Mutational analysis of a minibinder against a FabA/FabZ dehydratase

The target was the beta-hydroxyacyl-(acyl-carrier-protein) dehydratase FabA/FabZ from Desulfocurvibacter africanus.

Target sequence: MNRMRQEILAARLGEFGPLGEAYVGRFRFGHGFAGFAGHFPGYPLLPAVVQILVGQIVAEDLAQNETGAPLVAAAVEKAKFVREVRPGEEVLAECRRVMLKGCAGFEVRLSVNGEAASSFVLTAPQDAA

Starting binder sequence: GKIDFSITLDGDEDSFTLRIRRKDNNKLIDKYIKFDDSMDGIEELKEEDPEAYEAFAAFFLLGGASEEKKKAYIEKLKQ

Computed backbone of the complex, before any changes:
Amino acid sequence: MNRMRQEILAARLGEFGPLGEAYVGRFRFGHGFAGFAGHFPGYPLLPAVVQILVGQIVAEDLAQNETGAPLVAAAVEKAKFVREVRPGEEVLAECRRVMLKGCAGFEVRLSVNGEAASSFVLTAPQDAA
Amino acid sequence: GKIDFSITLDGDEDSFTLRIRRKDNNKLIDKYIKFDDSMDGIEELKEEDPEAYEAFAAFFLLGGASEEKKKAYIEKLKQ
């Protein structure tokens, strides 16, 4: 079962939707959020891989709303992590469509109080065929 | 560094596949890791390739933390 996904969705502040040129979601993760469990005793922070999943969830919603092919799996490119995300902070996840090396994808940026926390690009994995 | 990572997410399973390539010898390790409280697939890497585990933790668990925090918590994780 997708417990982590359900807890991320439950952490939303309002609905996903357009903001300027981006599609955005806002989140606040409390101390009880599953992503902080075991990460780390005395030092709760949102693991970088969980930040990537947050971005994936927003990108999936953007894809769904545009009636394009659903985003089911994604290769992660160009990941950077430059700021901790801690419990109680409001996270803005901004997603926009991009082309990376000729492949369609989603550029995602996470920020806290206007300060960049992470960025990465989600592209369709190369198909087996 | 001497270790490259690539990650592919699977939204249906809330999981990712981690590919680890060592640049010095081109050795490859693939791990399937679920997003859960423990991320048990990562613990297997700790035994299999401690250096790769450390690099993964620094970037994909502690990404964004200061270098001093990364050092401190990586040492705790290695126990």

All structures and effects on binding were computed, and none has been tested by experiment.

The first mutant changed binder phenylalanine 56 to tryptophan and phenylalanine 60 to methionine. Predicted binding was greatly reduced. In the baseline, Phe56 only grazed target Val49, whereas Phe60, in the same helix, lay against target Val49, Ile52 and Phe81. Crowding by tryptophan or loss of the ring at position 60 could have been responsible, but no reliable complex was obtained to distinguish them.

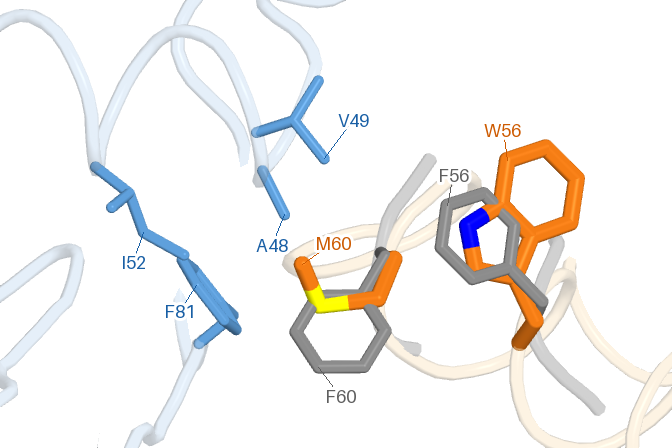
Phenylalanine 60 to methionine and phenylalanine 56 to tryptophan near target Ala48, Val49, Ile52 and Phe81, with old side chains gray, new ones orange and target residues blue. Each close-up shows one of several predicted models, with close polar atoms joined by dashes; the text counts only contacts that most of the models share.

Changing aspartate 14 to tyrosine and phenylalanine 60 to isoleucine was computed to be strongly unfavorable. Asp14, on the binder's second strand, had formed a salt bridge with target Arg5; tyrosine instead hydrogen-bonded to target Glu7. The smaller Ile60 kept its backbone hydrogen bonds to target Ala48 and Val49 but no longer reached Ile52 or Phe81. The binder shifted, and its Phe5 replaced Ile7 in pairing with target Val76.

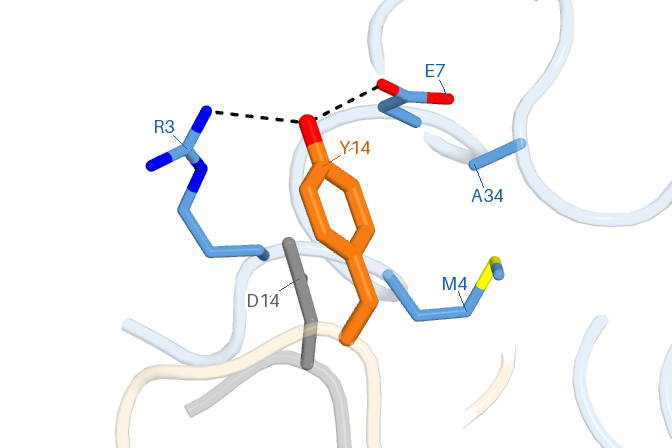
Aspartate 14 to tyrosine near target Arg3, Met4, Glu7 and Ala34, with the old binder superimposed on the new pose.

With glutamate 13 changed to serine and leucine 62 to phenylalanine, predicted binding was essentially unchanged. Loop position 13 remained at the fringe of the interface. Phe62 did not maintain the contact that leucine had made with target Phe40, suggesting that this contact was dispensable. Neither mutation was kept.

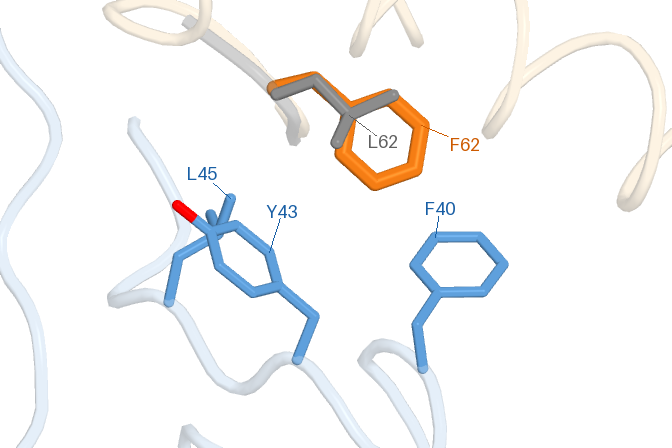
Leucine 62 to phenylalanine near target Phe40, Tyr43 and Leu45.

Mutation of methionine 39 to phenylalanine, in the binder's first helix, improved predicted binding and gave a new baseline. Methionine had contacted only target Val49, while the ring also reached target His39 and Val50. The broader, more rigid side chain probably covered this largely nonpolar surface better, although binder Leu9 lost contact with target Leu53 and binder Phe35 with Val50.

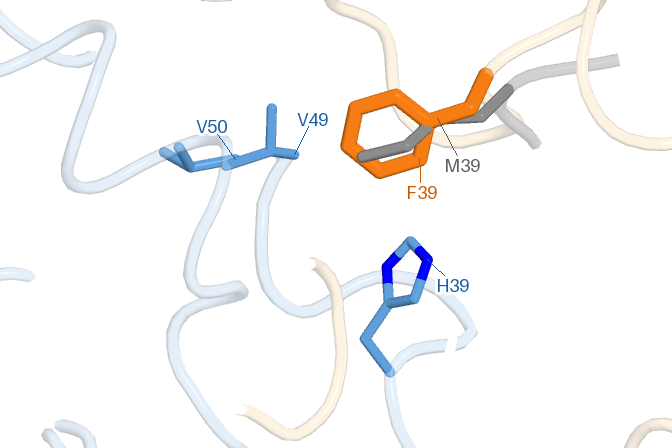
Methionine 39 to phenylalanine beside target His39, Val49 and Val50.

The next mutant combined serine 6 to arginine with glycine 11 to alanine. It was computed to be favorable, and both mutations were carried forward. Arg6 only brushed target Ala75 and Gln126. Ala11, in the loop after the first strand, kept the backbone hydrogen bond to target Val72 and added packing against Val72 and Glu60, while the backbone bond to target Arg5 passed to binder Asp10. The added methyl group was a plausible source of the gain, but was not tested alone.

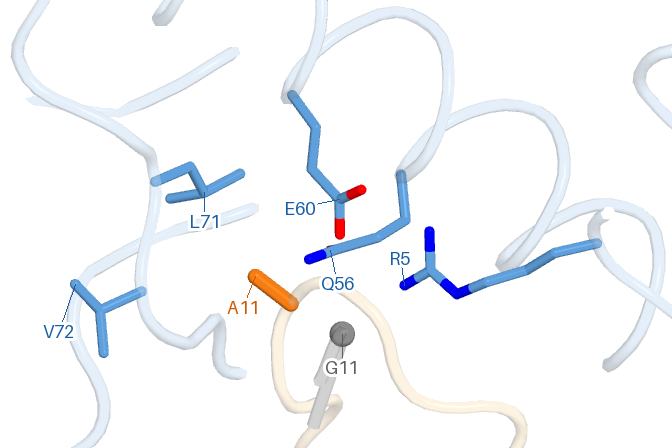
Glycine 11 to alanine among target Arg5, Gln56, Glu60, Leu71 and Val72.

Alanine 11 to tryptophan, arginine 19 to valine, glycine 64 to tyrosine and lysine 69 to valine together reduced predicted binding severely, and the complex could not be modeled reliably. Arg19 had made no persistent target contact, and Lys69 had rested on target Tyr43. Ala11 and Gly64 had hydrogen-bonded to the backbones of target Val72 and Glu84, respectively, so large rings may not have fitted these closely apposed loops.

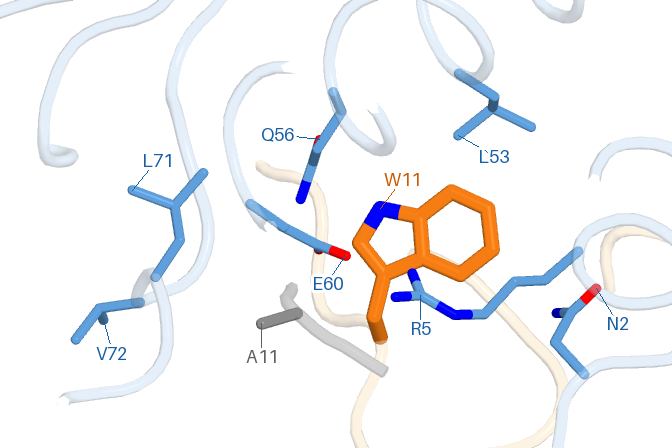
Alanine 11 to tryptophan near target Arg5, Gln56, Glu60 and Val72.

When aspartate 12 was changed to lysine and aspartate 14 to asparagine, predicted binding was reduced. Lys12 removed a likely repulsion with target Glu60 but lost a backbone hydrogen bond to target Asn2. Asn14 gave up the salt bridge with target Arg5 and the hydrogen bonds to the backbone from Arg3 to Arg5. Neighboring binder Ala11 also lost its packing, suggesting that the whole loop had loosened.

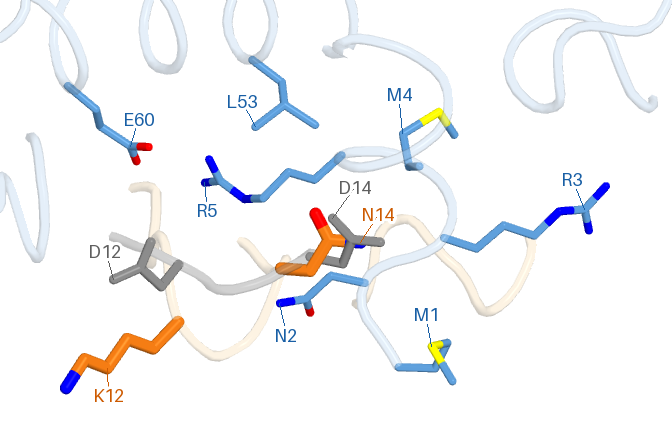
Aspartate 14 to asparagine and aspartate 12 to lysine near target Asn2, Arg3, Met4, Arg5 and Glu60.

A mutant carrying glycine 1 to serine, serine 38 to leucine, phenylalanine 59 to glutamate and tyrosine 73 to leucine improved predicted binding and became the baseline. Ser1 stayed clear of the target. Leu38 brought a previously unengaged position on the first helix against target Pro47 and Val49, and Leu73 preserved the third helix's contacts with target Phe40 and Tyr43. Glu59 largely relinquished the packing against target Ala79 and Phe81. The new hydrophobic contact at position 38 offered the simplest explanation, though no mutation was isolated.

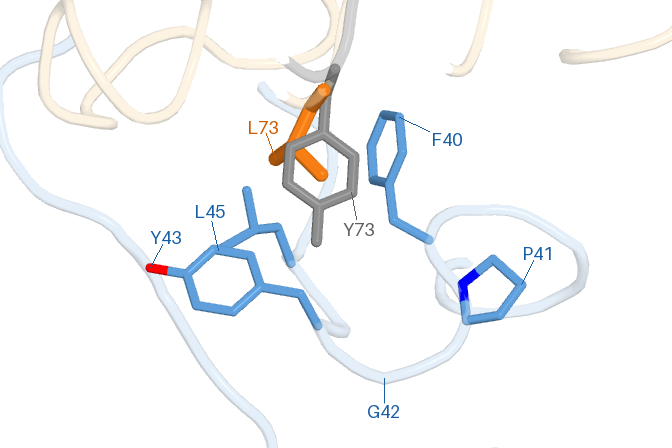
Tyrosine 73 to leucine near target Phe40, Tyr43 and Leu45.

Aspartate 14 to serine alone left predicted binding about the same and was not retained. The salt bridge with target Arg5 disappeared, as did the backbone hydrogen bonds of binder Ala11, but binder Asp10 formed one to target Gln56, and Asp12 and Glu13 to target Asn2. The salt bridge thus appeared replaceable, and its loss may not by itself have explained the earlier asparagine mutant.

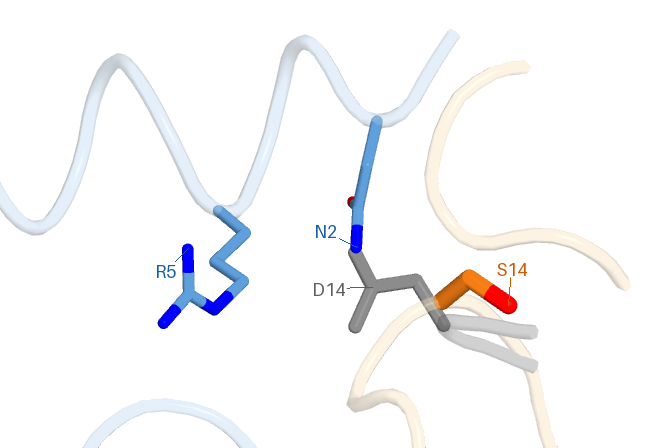
Aspartate 14 to serine beside target Asn2 and Arg5.

The combination of phenylalanine 39 to lysine, leucine 61 to proline, lysine 69 to phenylalanine and leucine 73 to alanine was computed to be highly unfavorable. Lys39 left target His39 and Pro47 for Gly38, and Pro61 kept a backbone hydrogen bond to target Ala48 while adding contact with Phe81. Phe69 and Ala73 both lost target Tyr43, and Ala73 also lost Phe40. The binder moved, consistent with the weakening of two packing sites at once.

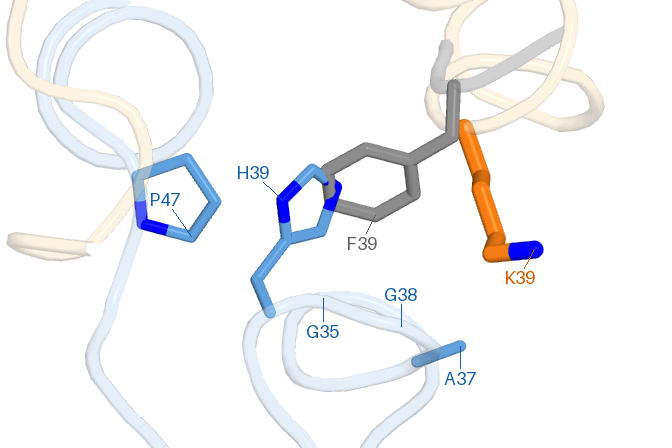
Phenylalanine 39 to lysine near target Ala37, Gly38, His39 and Pro47.

Phenylalanine 35 to tryptophan had no appreciable effect on predicted binding, so the baseline stood. At this loop position, both rings lay against target Met4, Val49 and Leu53. The hydrophobic patch apparently accommodated the larger ring without rewarding it.

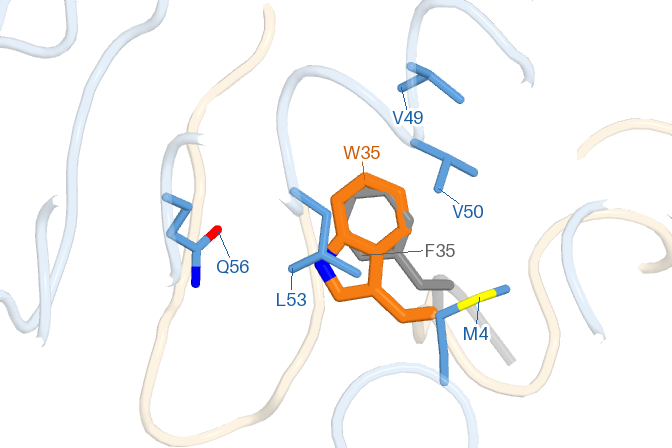
Phenylalanine 35 to tryptophan near target Met4, Val49 and Leu53.

Isoleucine 42 to leucine was computed to be neutral and was not adopted. Neither isomer made lasting contact with the target from this position in the first helix.

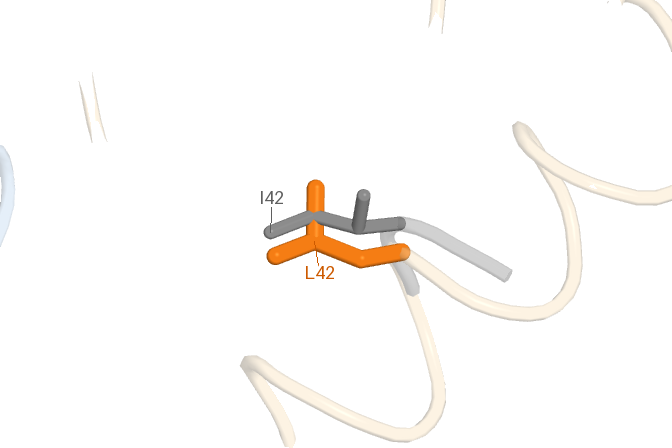
Isoleucine 42 to leucine, with no target residue near enough to be shown.

Pairing leucine 28 to isoleucine with phenylalanine 35 to tryptophan left predicted binding, and hence the baseline, unchanged. Position 28, on the third strand, remained outside the interface. Trp35 retained target Val49 and Leu53 but not Met4, and a new salt bridge between binder Arg6 and target Glu77 brought no net gain.

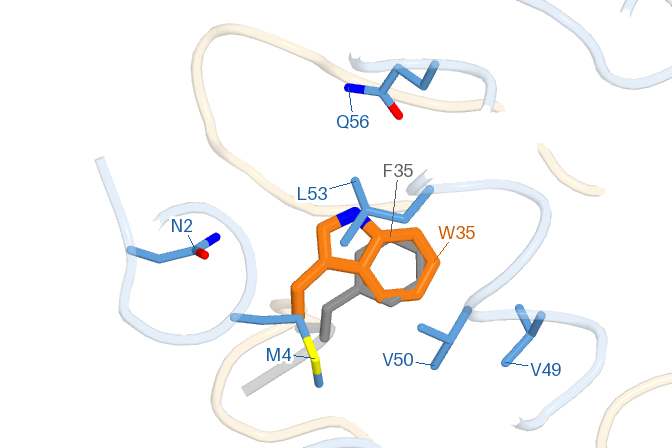
Phenylalanine 35 to tryptophan near target Met4, Val49, Val50 and Leu53.

Threonine 8 to glycine, phenylalanine 16 to isoleucine, phenylalanine 35 to leucine and lysine 69 to tyrosine jointly caused a large reduction in predicted binding. Ile16, Leu35 and Tyr69 all kept their predecessors' target partners, so contacts explained the loss only partly. Gly8 gave up target Pro125, binder Leu9 lost target Val76, and binder Leu61 lost its backbone hydrogen bond to target Ala48. Glycine may have destabilized the first strand, and the smaller side chains may have filled the interface less completely.

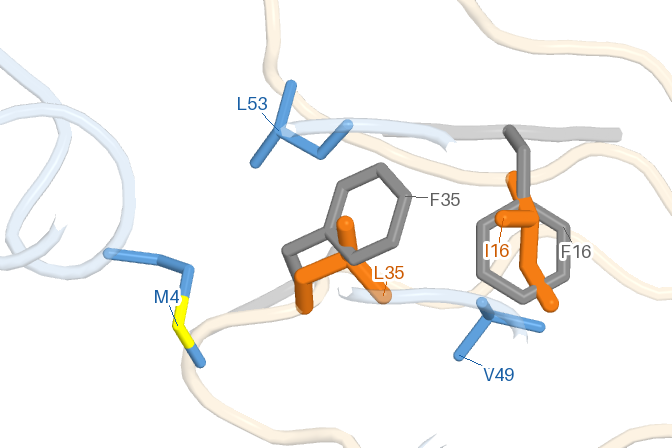
Phenylalanine 35 to leucine and phenylalanine 16 to isoleucine near target Met4, Val49 and Leu53.

With leucine 9 changed to glutamine and leucine 77 to isoleucine, predicted binding fell sharply. Position 77 still contacted target Phe40. Leu9, on the first strand, had nestled among target Ile52, Gln56 and Val76; glutamine lost Val76 and hydrogen-bonded to Gln56. That bonding probably did not repay the cost of placing an amide in a mostly nonpolar site. The backbone link between binder Leu61 and target Ala48 was also lost.

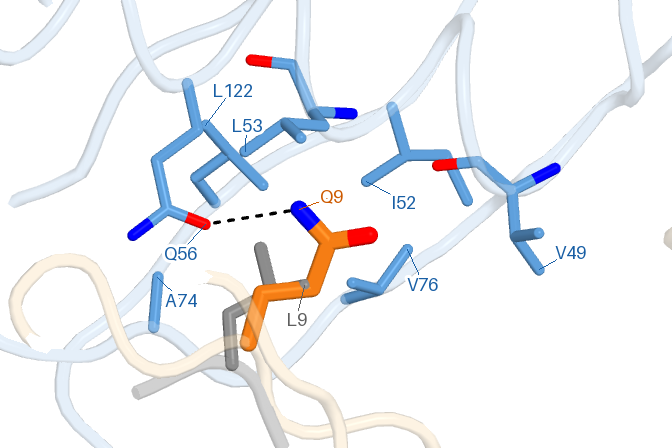
Leucine 9 to glutamine among target Ile52, Leu53, Gln56, Ala74 and Val76.

Changing phenylalanine 39 to glutamate and leucine 61 to phenylalanine was computed to be unfavorable. Glu39 kept target His39 but lost Pro47, while Phe61, in the second helix, reached both. As with the lysine mutant, the result suggested that charge suited position 39 poorly, although neither substitution was examined alone.

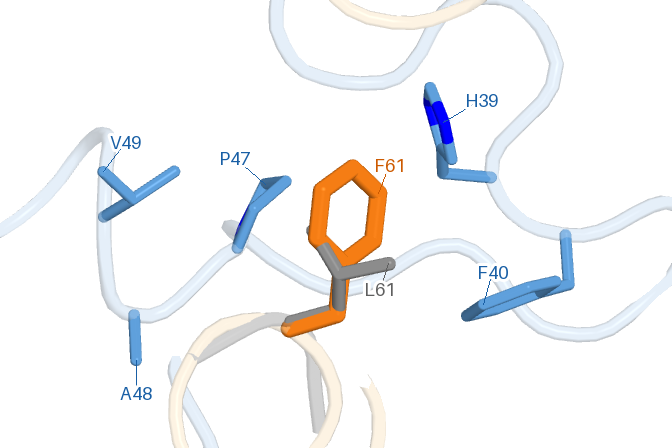
Leucine 61 to phenylalanine near target His39, Pro47 and Ala48.

A further mutant carried alanine 11 to glycine, aspartate 14 to tyrosine, glutamate 59 to glutamine and glycine 63 to proline. Predicted binding was much reduced. Gly11 lost its hydrogen bonds to target Arg5 and Val72, Tyr14 traded the salt bridge for hydrogen bonds to target Arg5 and Glu60, and Gln59 remained peripheral. Pro63 pressed against target Pro47, Ala48 and Phe81, while binder Phe60 and Leu61 lost backbone bonds to target Val49 and Ala48, respectively. Proline may therefore have distorted the end of the second helix.

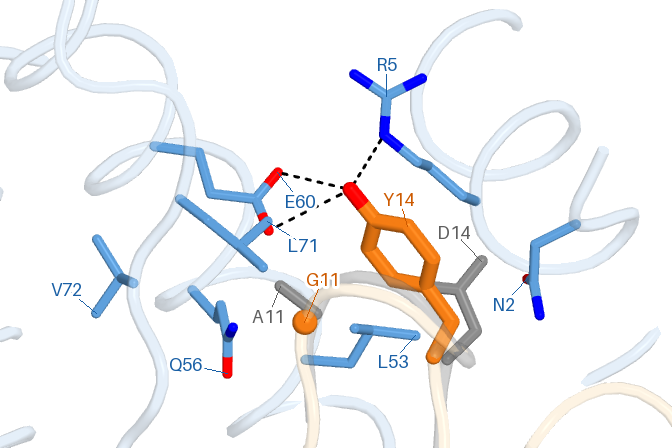
Aspartate 14 to tyrosine and alanine 11 to glycine near target Arg5, Leu53, Glu60 and Val72.

Phenylalanine 16 to glutamate, with glutamate 59 to glutamine, was computed to be very unfavorable. Position 59 again made only marginal contact. Glu16, on the second strand, abandoned target Val49 and gained a salt bridge with target Arg5, but lay against nonpolar Leu53 and near the like charge of target Glu60. Desolvation and repulsion probably outweighed the new ion pair.

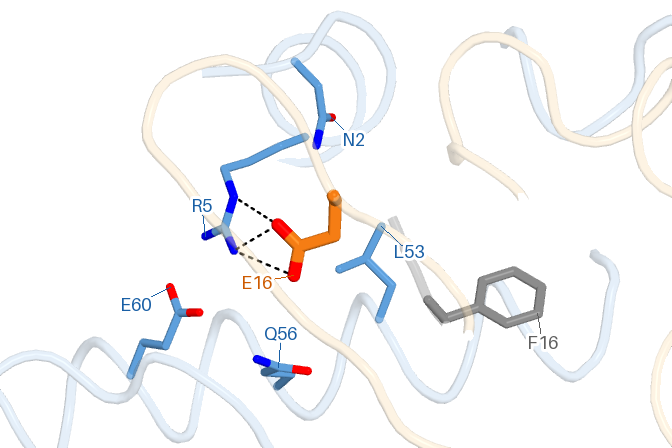
Phenylalanine 16 to glutamate near target Arg5, Leu53, Gln56 and Glu60, with the old binder superimposed on the new pose.

The best design was the baseline established by the eighth mutant, with predicted binding greatly improved over the start and a confidently modeled interface. It carried Ser1, Arg6, Ala11, Leu38, Phe39, Glu59 and Leu73.

Final binder sequence: SKIDFRITLDADEDSFTLRIRRKDNNKLIDKYIKFDDLFDGIEELKEEDPEAYEAFAAEFLLGGASEEKKKALIEKLKQ

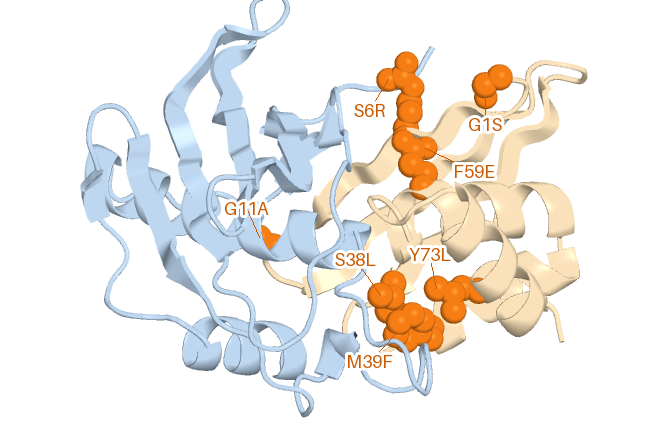
The final complex, with the target pale blue, the binder pale orange and side chains differing from the start as orange spheres.

Overall, the predictions favored hydrophobic coverage of the target surface around Val49, framed by backbone hydrogen bonds. Binder Ile7, Leu9 and Ala11 paired with target Val76, Ala74 and Val72, while binder Phe60 and Leu61 bonded to target Ala48 and Val49, and binder Gly64 to target Phe81 and Glu84. The preferred binder side chains were leucine at 9 and 38, phenylalanine at 16, 39 and 60, either phenylalanine or tryptophan at 35, and small residues at 11, 63 and 64. Leucines at 73 and 77 covered target Phe40, with the former also reaching Tyr43.

The predictions disfavored mutants with polar or charged residues at binder positions 9, 16 or 39, smaller side chains at 60, bulky rings at 11 or 64, glycine at 8 or proline at 61 or 63, although each was seen only alongside other mutations. New salt bridges and side-chain hydrogen bonds did not appear to compensate for lost hydrophobic packing.